Engineer: The surface this nanobody covers on a bacterial alkylhydroperoxidase is mostly helical, with a few loop residues.

The target is: MSTRVNHFKVTPALVKSLSELSMATGNTSIAPTLKHLIDIRVSQLNGCTFCLDMHTKEAKIDGERELRIYHLSAWRESPLFSAREKAALAFAEALTRINEHGVSDALYRSLAEHFSETEIAELNFVIAVINTWNRLQITSRAVPGSMDAAYGLNKANLE

The starting binder is: QVQLVESGGGLVQPGGSLRLSCAASGFTPNTLLMTWVRQAPGKGPEWIATIYRKGHIAYDDSTKGRFTISRDNAKNTLYLQMTSLKPEDTALYYCAKITFLEFYTLELLLAYRGPGTQVTVSS

Co-folded model of the target and the binder:
Amino acid sequence: MSTRVNHFKVTPALVKSLSELSMATGNTSIAPTLKHLIDIRVSQLNGCTFCLDMHTKEAKIDGERELRIYHLSAWRESPLFSAREKAALAFAEALTRINEHGVSDALYRSLAEHFSETEIAELNFVIAVINTWNRLQITSRAVPGSMDAAYGLNKANLE
Amino acid sequence: QVQLVESGGGLVQPGGSLRLSCAASGFTPNTLLMTWVRQAPGKGPEWIATIYRKGHIAYDDSTKGRFTISRDNAKNTLYLQMTSLKPEDTALYYCAKITFLEFYTLELLLAYRGPGTQVTVSS
């Protein structure tokens, strides 16, 4: 029995609105592979083990290379990520740790080299949504893997 | 706009078989997930099976081995082959499109589904 709030039961209308926004970020020009990297990296930074577990399995089911997942915590030094992917990951880190350095002109210029204005806005929403879910799931102490059966993740090939 | 239309339901005796179809239109090439969900009268929705973009398939344990999900991308059609049907399989069956594994409830999935096709298993 959980000793913390279950947002799905207590505030279902708010959860529904957030879920609708989440689905909308899935209908953008942002490639699925890039969204997986962002979801995983932001979850690592925030320490959300529920979201990290879920999005890692999701990425693997969608064919992501395990070694790229292992390198993600050190993405700046890894040759396994493209310059475009690194720009998006830098943006995700800056927005997640927004009180450290904000979004510098240098970072924004780097984004503009790889992404259109529309894509930058879409990335911003992708990053905001995963940060929001991380906050809810950390607060509730959601147990990693507890939704696997409901999402079909217990069949993920993570060996 | 994506439209989903289910068909192939009907009345069948216990032990029988049916093949459900879900015709999709307005389908984008980057759609990742297709799923089957059912809802019996007076009960909440129940997830059945999902087929992922790369062909990975997941089944709910209660129907595993009896139900098979498949798709024909050329026809934009999702299928659910049901065998060894039982009275407890009686429900309205829906297909739905999911773009990512976000924090969906089954109720939210039903908001983005077709009208459903009725399966009734009785003698």

Analyst: Numbering runs sequentially along each chain, without an antibody scheme. All structures and binding effects here are computed predictions, not experimental findings. Each design is compared with the incumbent, the best so far.

Engineer: What about Phe100 to Gln with Leu101 to Arg, in CDR3?

Analyst: Phe100 touches the target's Gly26, Pro32, Lys35 and His36, and Leu101 its Glu58, Tyr151 and Leu153. The design scores far below the start. No reliable pose emerges; lost hydrophobic packing is plausible, but neither replacement is isolated.

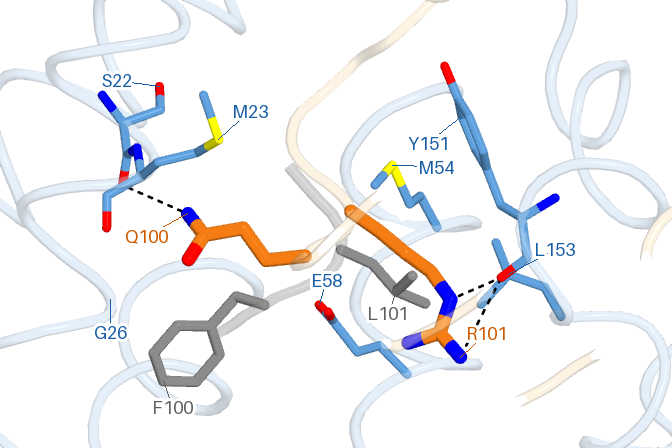
Phe100 to Gln and Leu101 to Arg near target Gly26, Glu58 and Tyr151, with old side chains gray, new ones orange and target residues blue. These views use one predicted model apiece and draw its polar contacts as dashes; the discussion ignores those that don't recur across predictions.

Engineer: And Phe103 to Lys?

Analyst: This CDR3 ring sits among the target's Phe8, Phe50, Cys51, Met54, Trp133 and Gln137. Predicted affinity decreases sharply. The pose is uncertain, but burying a charge in this largely nonpolar pocket is probably costly.

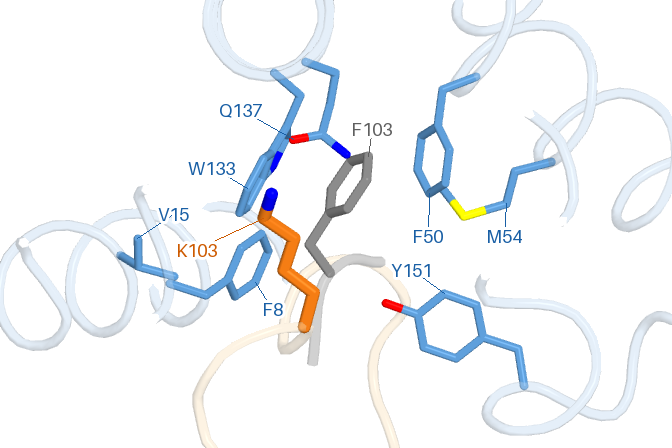
Phe103 to Lys, overlaid on the incumbent's pose, near target Phe8, Phe50 and Trp133.

Engineer: How does Leu108 to Lys fare?

Analyst: Leu108, in CDR3, rests against target Lys16. The design scores below the incumbent and cannot be placed reliably. The two lysines may repel each other.

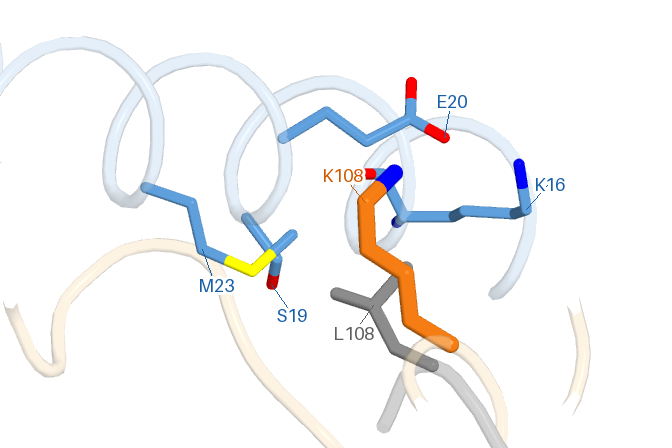
Leu108 to Lys, overlaid on the incumbent's pose, near target Lys16 and Glu20.

Engineer: Tyr104 to Gln?

Analyst: Tyr104 lies against target Met23. Predicted affinity decreases. The new contacts are unclear, though a polar amide may cover methionine less well than a ring does.

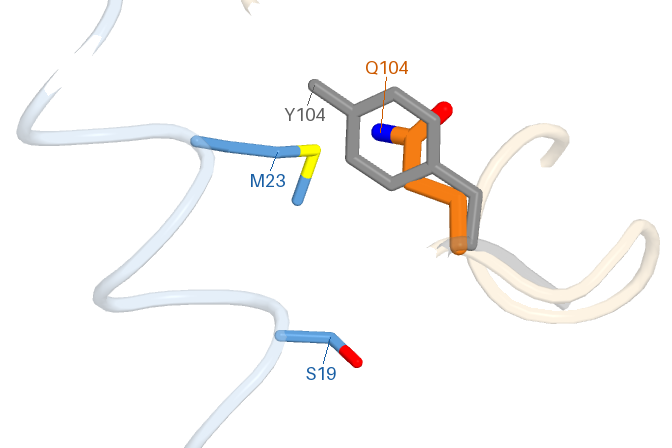
Tyr104 to Gln, overlaid on the incumbent's pose, near target Ser19 and Met23.

Engineer: In CDR2, what does Arg53 to Ser do?

Analyst: Arg53 touches the target's Pro32 and forms a salt bridge with its Asp62. This design scores below the incumbent. Its placement is unresolved, but short, neutral serine cannot keep that charge pair, a likely cost.

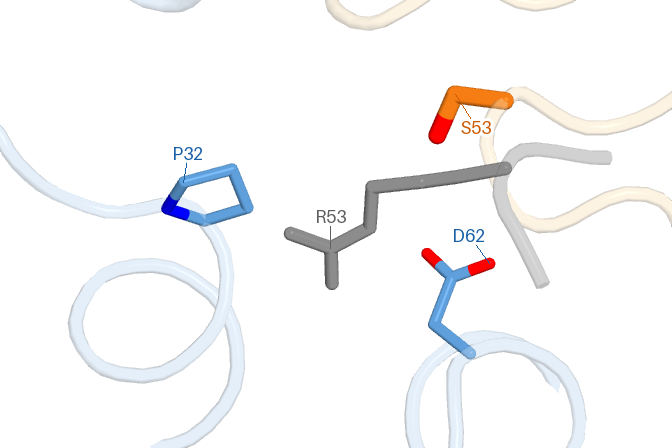
Arg53 to Ser beside target Pro32 and Asp62.

Engineer: Suppose Asn30 to Gln accompanies Phe103 to Lys.

Analyst: Asn30, in CDR1, grazes target Thr28, while Phe103 fills the nonpolar pocket. Predicted affinity decreases greatly, with no dependable pose. The lysine could account for this, given its effect alone.

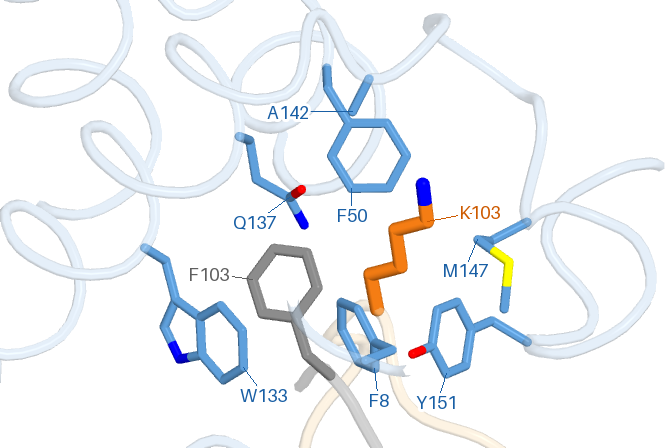
Phe103 to Lys near target Phe8, Trp133 and Tyr151.

Engineer: What about Tyr52 to Ser, Thr99 to Leu and Leu101 to Ser?

Analyst: Tyr52 touches the target's Ile61 and hydrogen-bonds to its Tyr151 backbone. Thr99 meets target Gly26, and Leu101 target Glu58, Tyr151 and Leu153. The design scores below the incumbent. Its geometry is uncertain, though the two serines may give up useful packing.

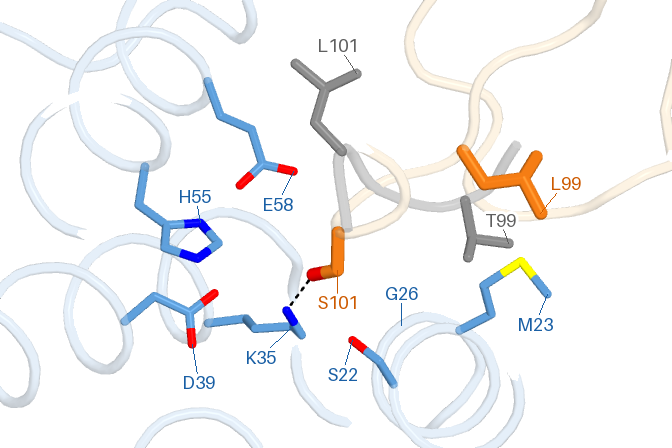
Leu101 to Ser and Thr99 to Leu near target Met23, Gly26 and Glu58.

Engineer: And His56 to Trp, Phe103 to Thr and Leu108 to Gly?

Analyst: The old residues touch the target's Ile61, nonpolar pocket and Lys16, respectively. Predicted affinity decreases, so the start remains the incumbent. Without a trustworthy pose, contacts cannot explain the loss.

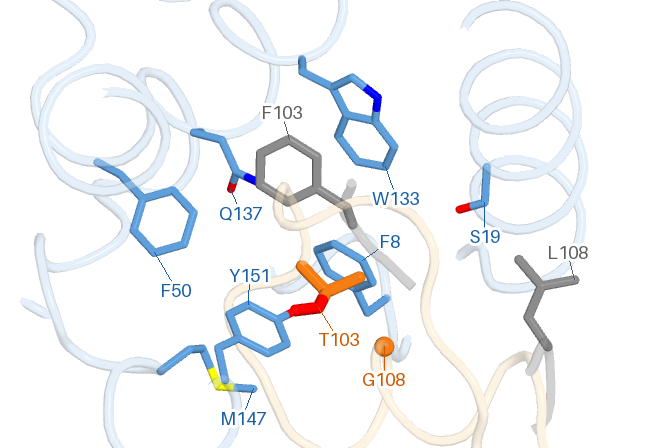
Phe103 to Thr and Leu108 to Gly near target Phe8, Ser19 and Trp133.

Engineer: How about Phe103 to Gly?

Analyst: That removes the ring lying against target Phe8, Phe50 and Trp133. The design scores above the incumbent and takes its place. Gly103 makes a backbone hydrogen bond to target Ser19, and binder Glu102 gains contact with target His55. Binder Phe100 trades target Gly26 and Pro32 for Ser22. Glycine's flexibility may let the loop settle in a way lysine does not allow.

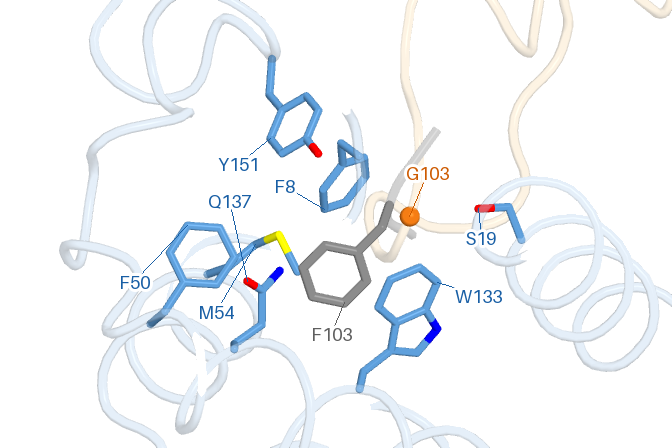
Phe103 to Gly near target Ser19, Phe50 and Trp133.

Engineer: What follows from Phe100 to Ser with Ala111 to Asn?

Analyst: Phe100 now touches target Ser22, Met23 and Lys35, while Ala111 brushes target Lys16. Predicted affinity increases, and both replacements carry forward. Ser100 keeps the Ser22 and Met23 contacts, Asn111 stays peripheral, and binder Glu102 gains a hydrogen bond to Ser22. Serine may give Glu102 room, although neither replacement is tested alone.

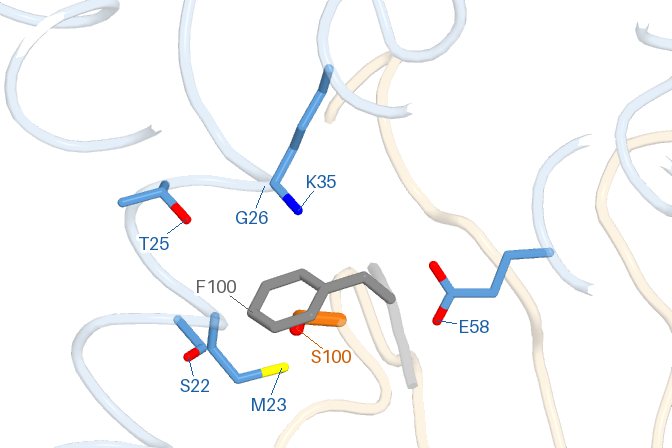
Phe100 to Ser near target Ser22, Met23 and Lys35.

Engineer: Lys54 to His, Ala58 to Trp and Ser100 to Gln?

Analyst: Lys54 meets the target's Asp62, Ala58 just reaches its Lys155, and Ser100 touches its Ser22 and Met23. The design scores far below the incumbent. Yet His54 hydrogen-bonds to Asp62, Trp58 covers target Tyr151 and Gly152, and Gln100 bonds to target Lys35. Binder Glu102 loses its bond to Ser22, which, with the positive charge lost beside Asp62, may outweigh those gains.

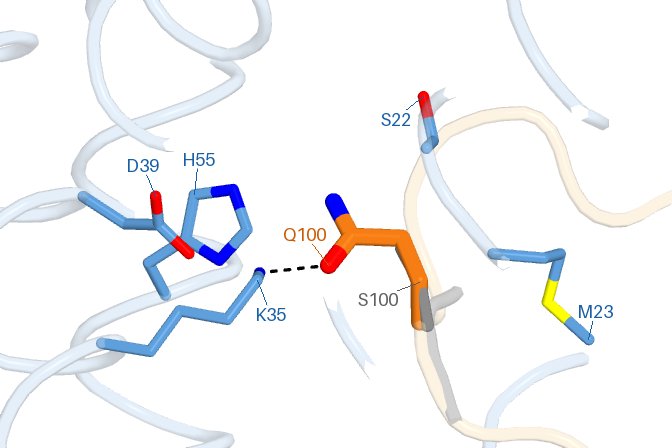
Ser100 to Gln near target Ser22, Lys35 and Asp39.

Engineer: And His56 to Val, Tyr104 to Leu and Leu108 to Asn?

Analyst: His56 touches the target's Ile61, Tyr104 now only skims its Ser19 and Tyr151, and Leu108 rests on Ser19. Predicted affinity increases, making this the incumbent. Val56 contacts target Ile61 and Lys155, Leu104 lies against Tyr151 with a backbone hydrogen bond, and Asn108 makes little contact. Binder Gly103 loses its bond to Ser19. Better aliphatic packing may help, but the credit belongs to the set.

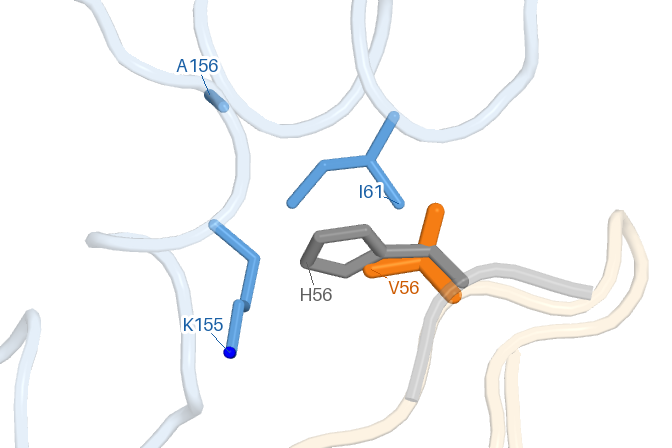
His56 to Val near target Ile61 and Lys155.

Engineer: What about Ile98 to Tyr, Ser100 to Phe and Leu101 to Val?

Analyst: Ile98 and Ser100 share target Met23, while Leu101 touches target Met54, Tyr151 and Leu153. Predicted affinity decreases steeply. The pose shifts: Phe100 takes over leucine's patch, Val101 moves to target Ser19 and Ser22, and binder Thr99 and Glu102 lose hydrogen bonds. The loop seems pushed out of register.

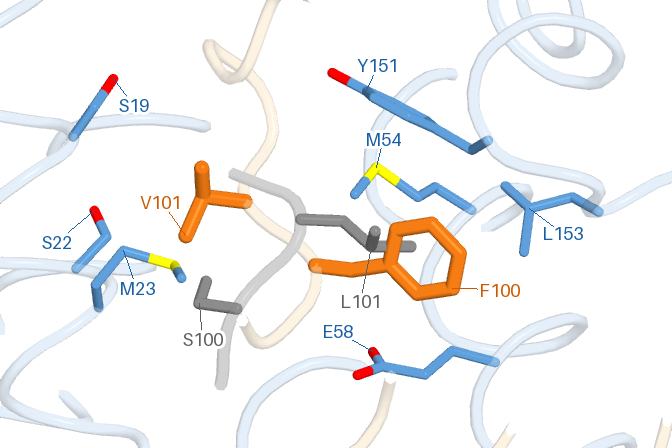
Ser100 to Phe and Leu101 to Val near target Ser22, Met54 and Tyr151.

Engineer: Ser100 to Thr, Leu101 to Trp and Leu104 to Val?

Analyst: Ser100 sits at target Ser22 and Met23, and both leucines touch target Tyr151. The design scores below the incumbent. Thr100 hydrogen-bonds to target Glu58, Trp101 occupies the same patch as before, and Val104 keeps the backbone bond without the packing. Binder Asn30, Thr99 and Glu102 lose hydrogen bonds, suggesting a poorer overall fit.

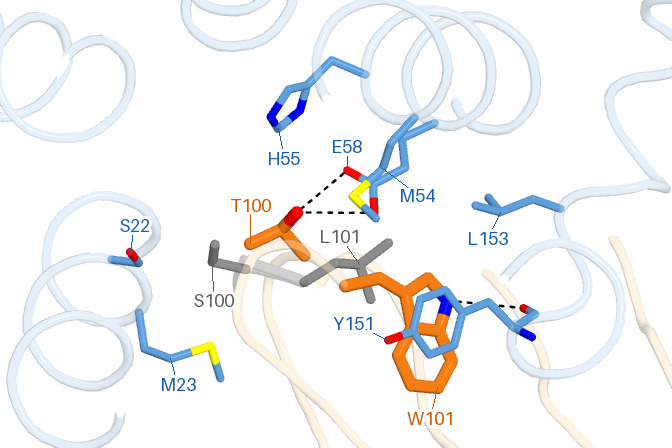
Ser100 to Thr and Leu101 to Trp near target Met54, Glu58 and Tyr151.

Engineer: How do Glu102 to Ile and Leu104 to Phe fare?

Analyst: Glu102 hydrogen-bonds to target Ser22, His55 and Trp133, with a backbone bond to Ser19; Leu104 lies on target Tyr151. The pair scores far below the incumbent. Ile102 touches target Met54, His55 and Trp133 without those bonds, while Phe104 keeps Tyr151 and adds target Met23. The missing polar network is a likely cause, though not isolated.

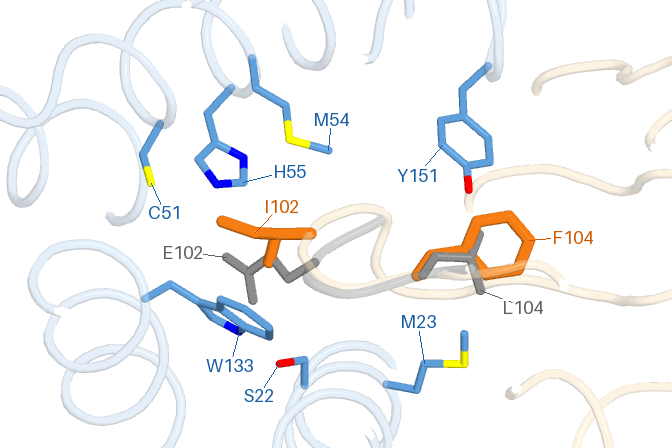
Glu102 to Ile and Leu104 to Phe near target His55, Trp133 and Tyr151.

Engineer: And Arg53 to Val?

Analyst: Arg53 still meets target Pro32 and pairs with target Asp62. Predicted affinity decreases. Valine hardly reaches Asp62, and binder Glu102 loses its bond to target Trp133. As with serine, the lost salt bridge probably matters.

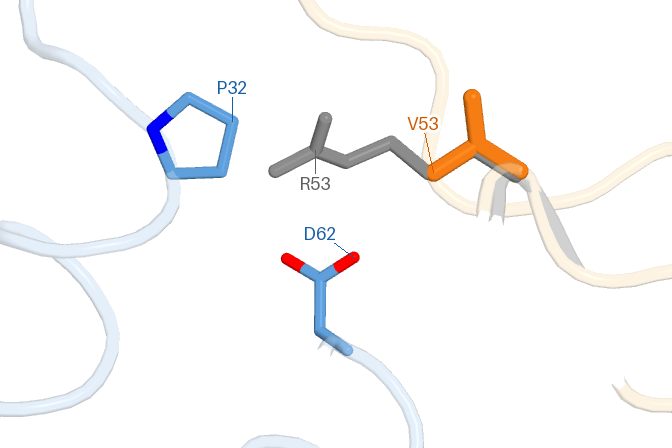
Arg53 to Val beside target Pro32 and Asp62.

Engineer: What about Ile98 to Val with Glu102 to Val?

Analyst: Ile98 touches target Met23, and Glu102 holds its network despite the like charge of target Asp39 nearby. Predicted affinity decreases sharply. Val98 keeps Met23, while Val102 touches target His55 and Trp133 without hydrogen bonds. This again suggests that glutamate matters, though it never changes alone.

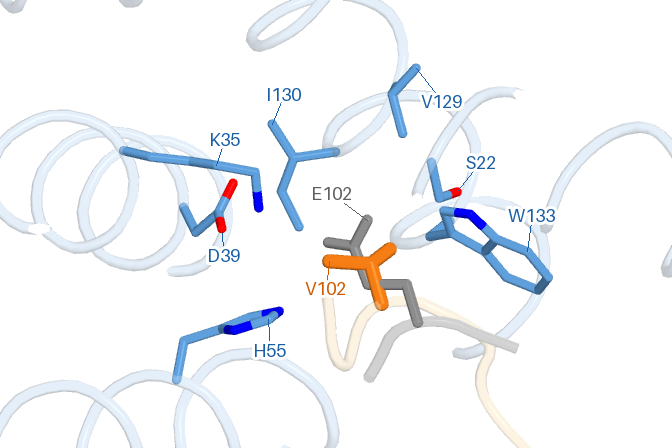
Glu102 to Val near target Ser22, Asp39, His55 and Trp133.

Engineer: Which design is best overall?

Analyst: The one combining Val56, Ser100, Gly103, Leu104, Asn108 and Asn111, which scores far above the start.

Its sequence is: QVQLVESGGGLVQPGGSLRLSCAASGFTPNTLLMTWVRQAPGKGPEWIATIYRKGVIAYDDSTKGRFTISRDNAKNTLYLQMTSLKPEDTALYYCAKITSLEGLTLENLLNYRGPGTQVTVSS

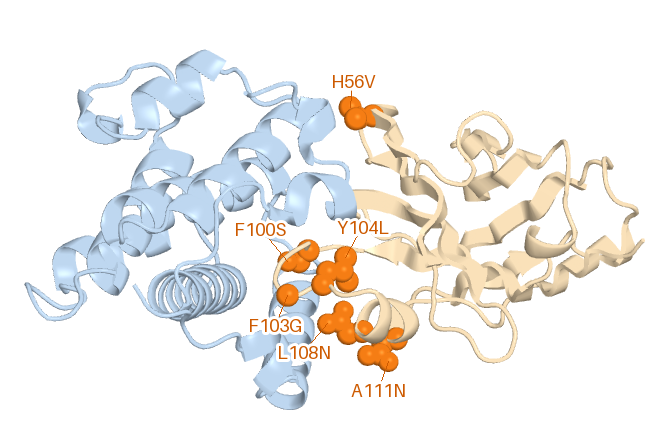
The whole final complex, with the target pale blue, the binder pale orange and side chains that differ from the start as orange spheres.

Engineer: So what does this target want from a binder?

Analyst: The predictions favor a CDR3 with Glu102 hydrogen-bonding to target Ser22, His55 and Trp133, and leucines at 101 and 104 against target Tyr151. Around these they favor small residues, glycine at 103 and probably serine at 100. In CDR2, they favor positive Arg53 opposite target Asp62, with Tyr52 and Val56 covering target Ile61. Only the preferences at 53 and 103 come directly from single replacements; the rest are inferred from combinations and contacts.

They disfavor lysine at binder positions 103 and 108, short neutral residues at 53, nonpolar residues at 102, and combinations that enlarge Ser100 or replace Leu101. Added contacts do not appear to pay when they disturb the loop's hydrogen bonds.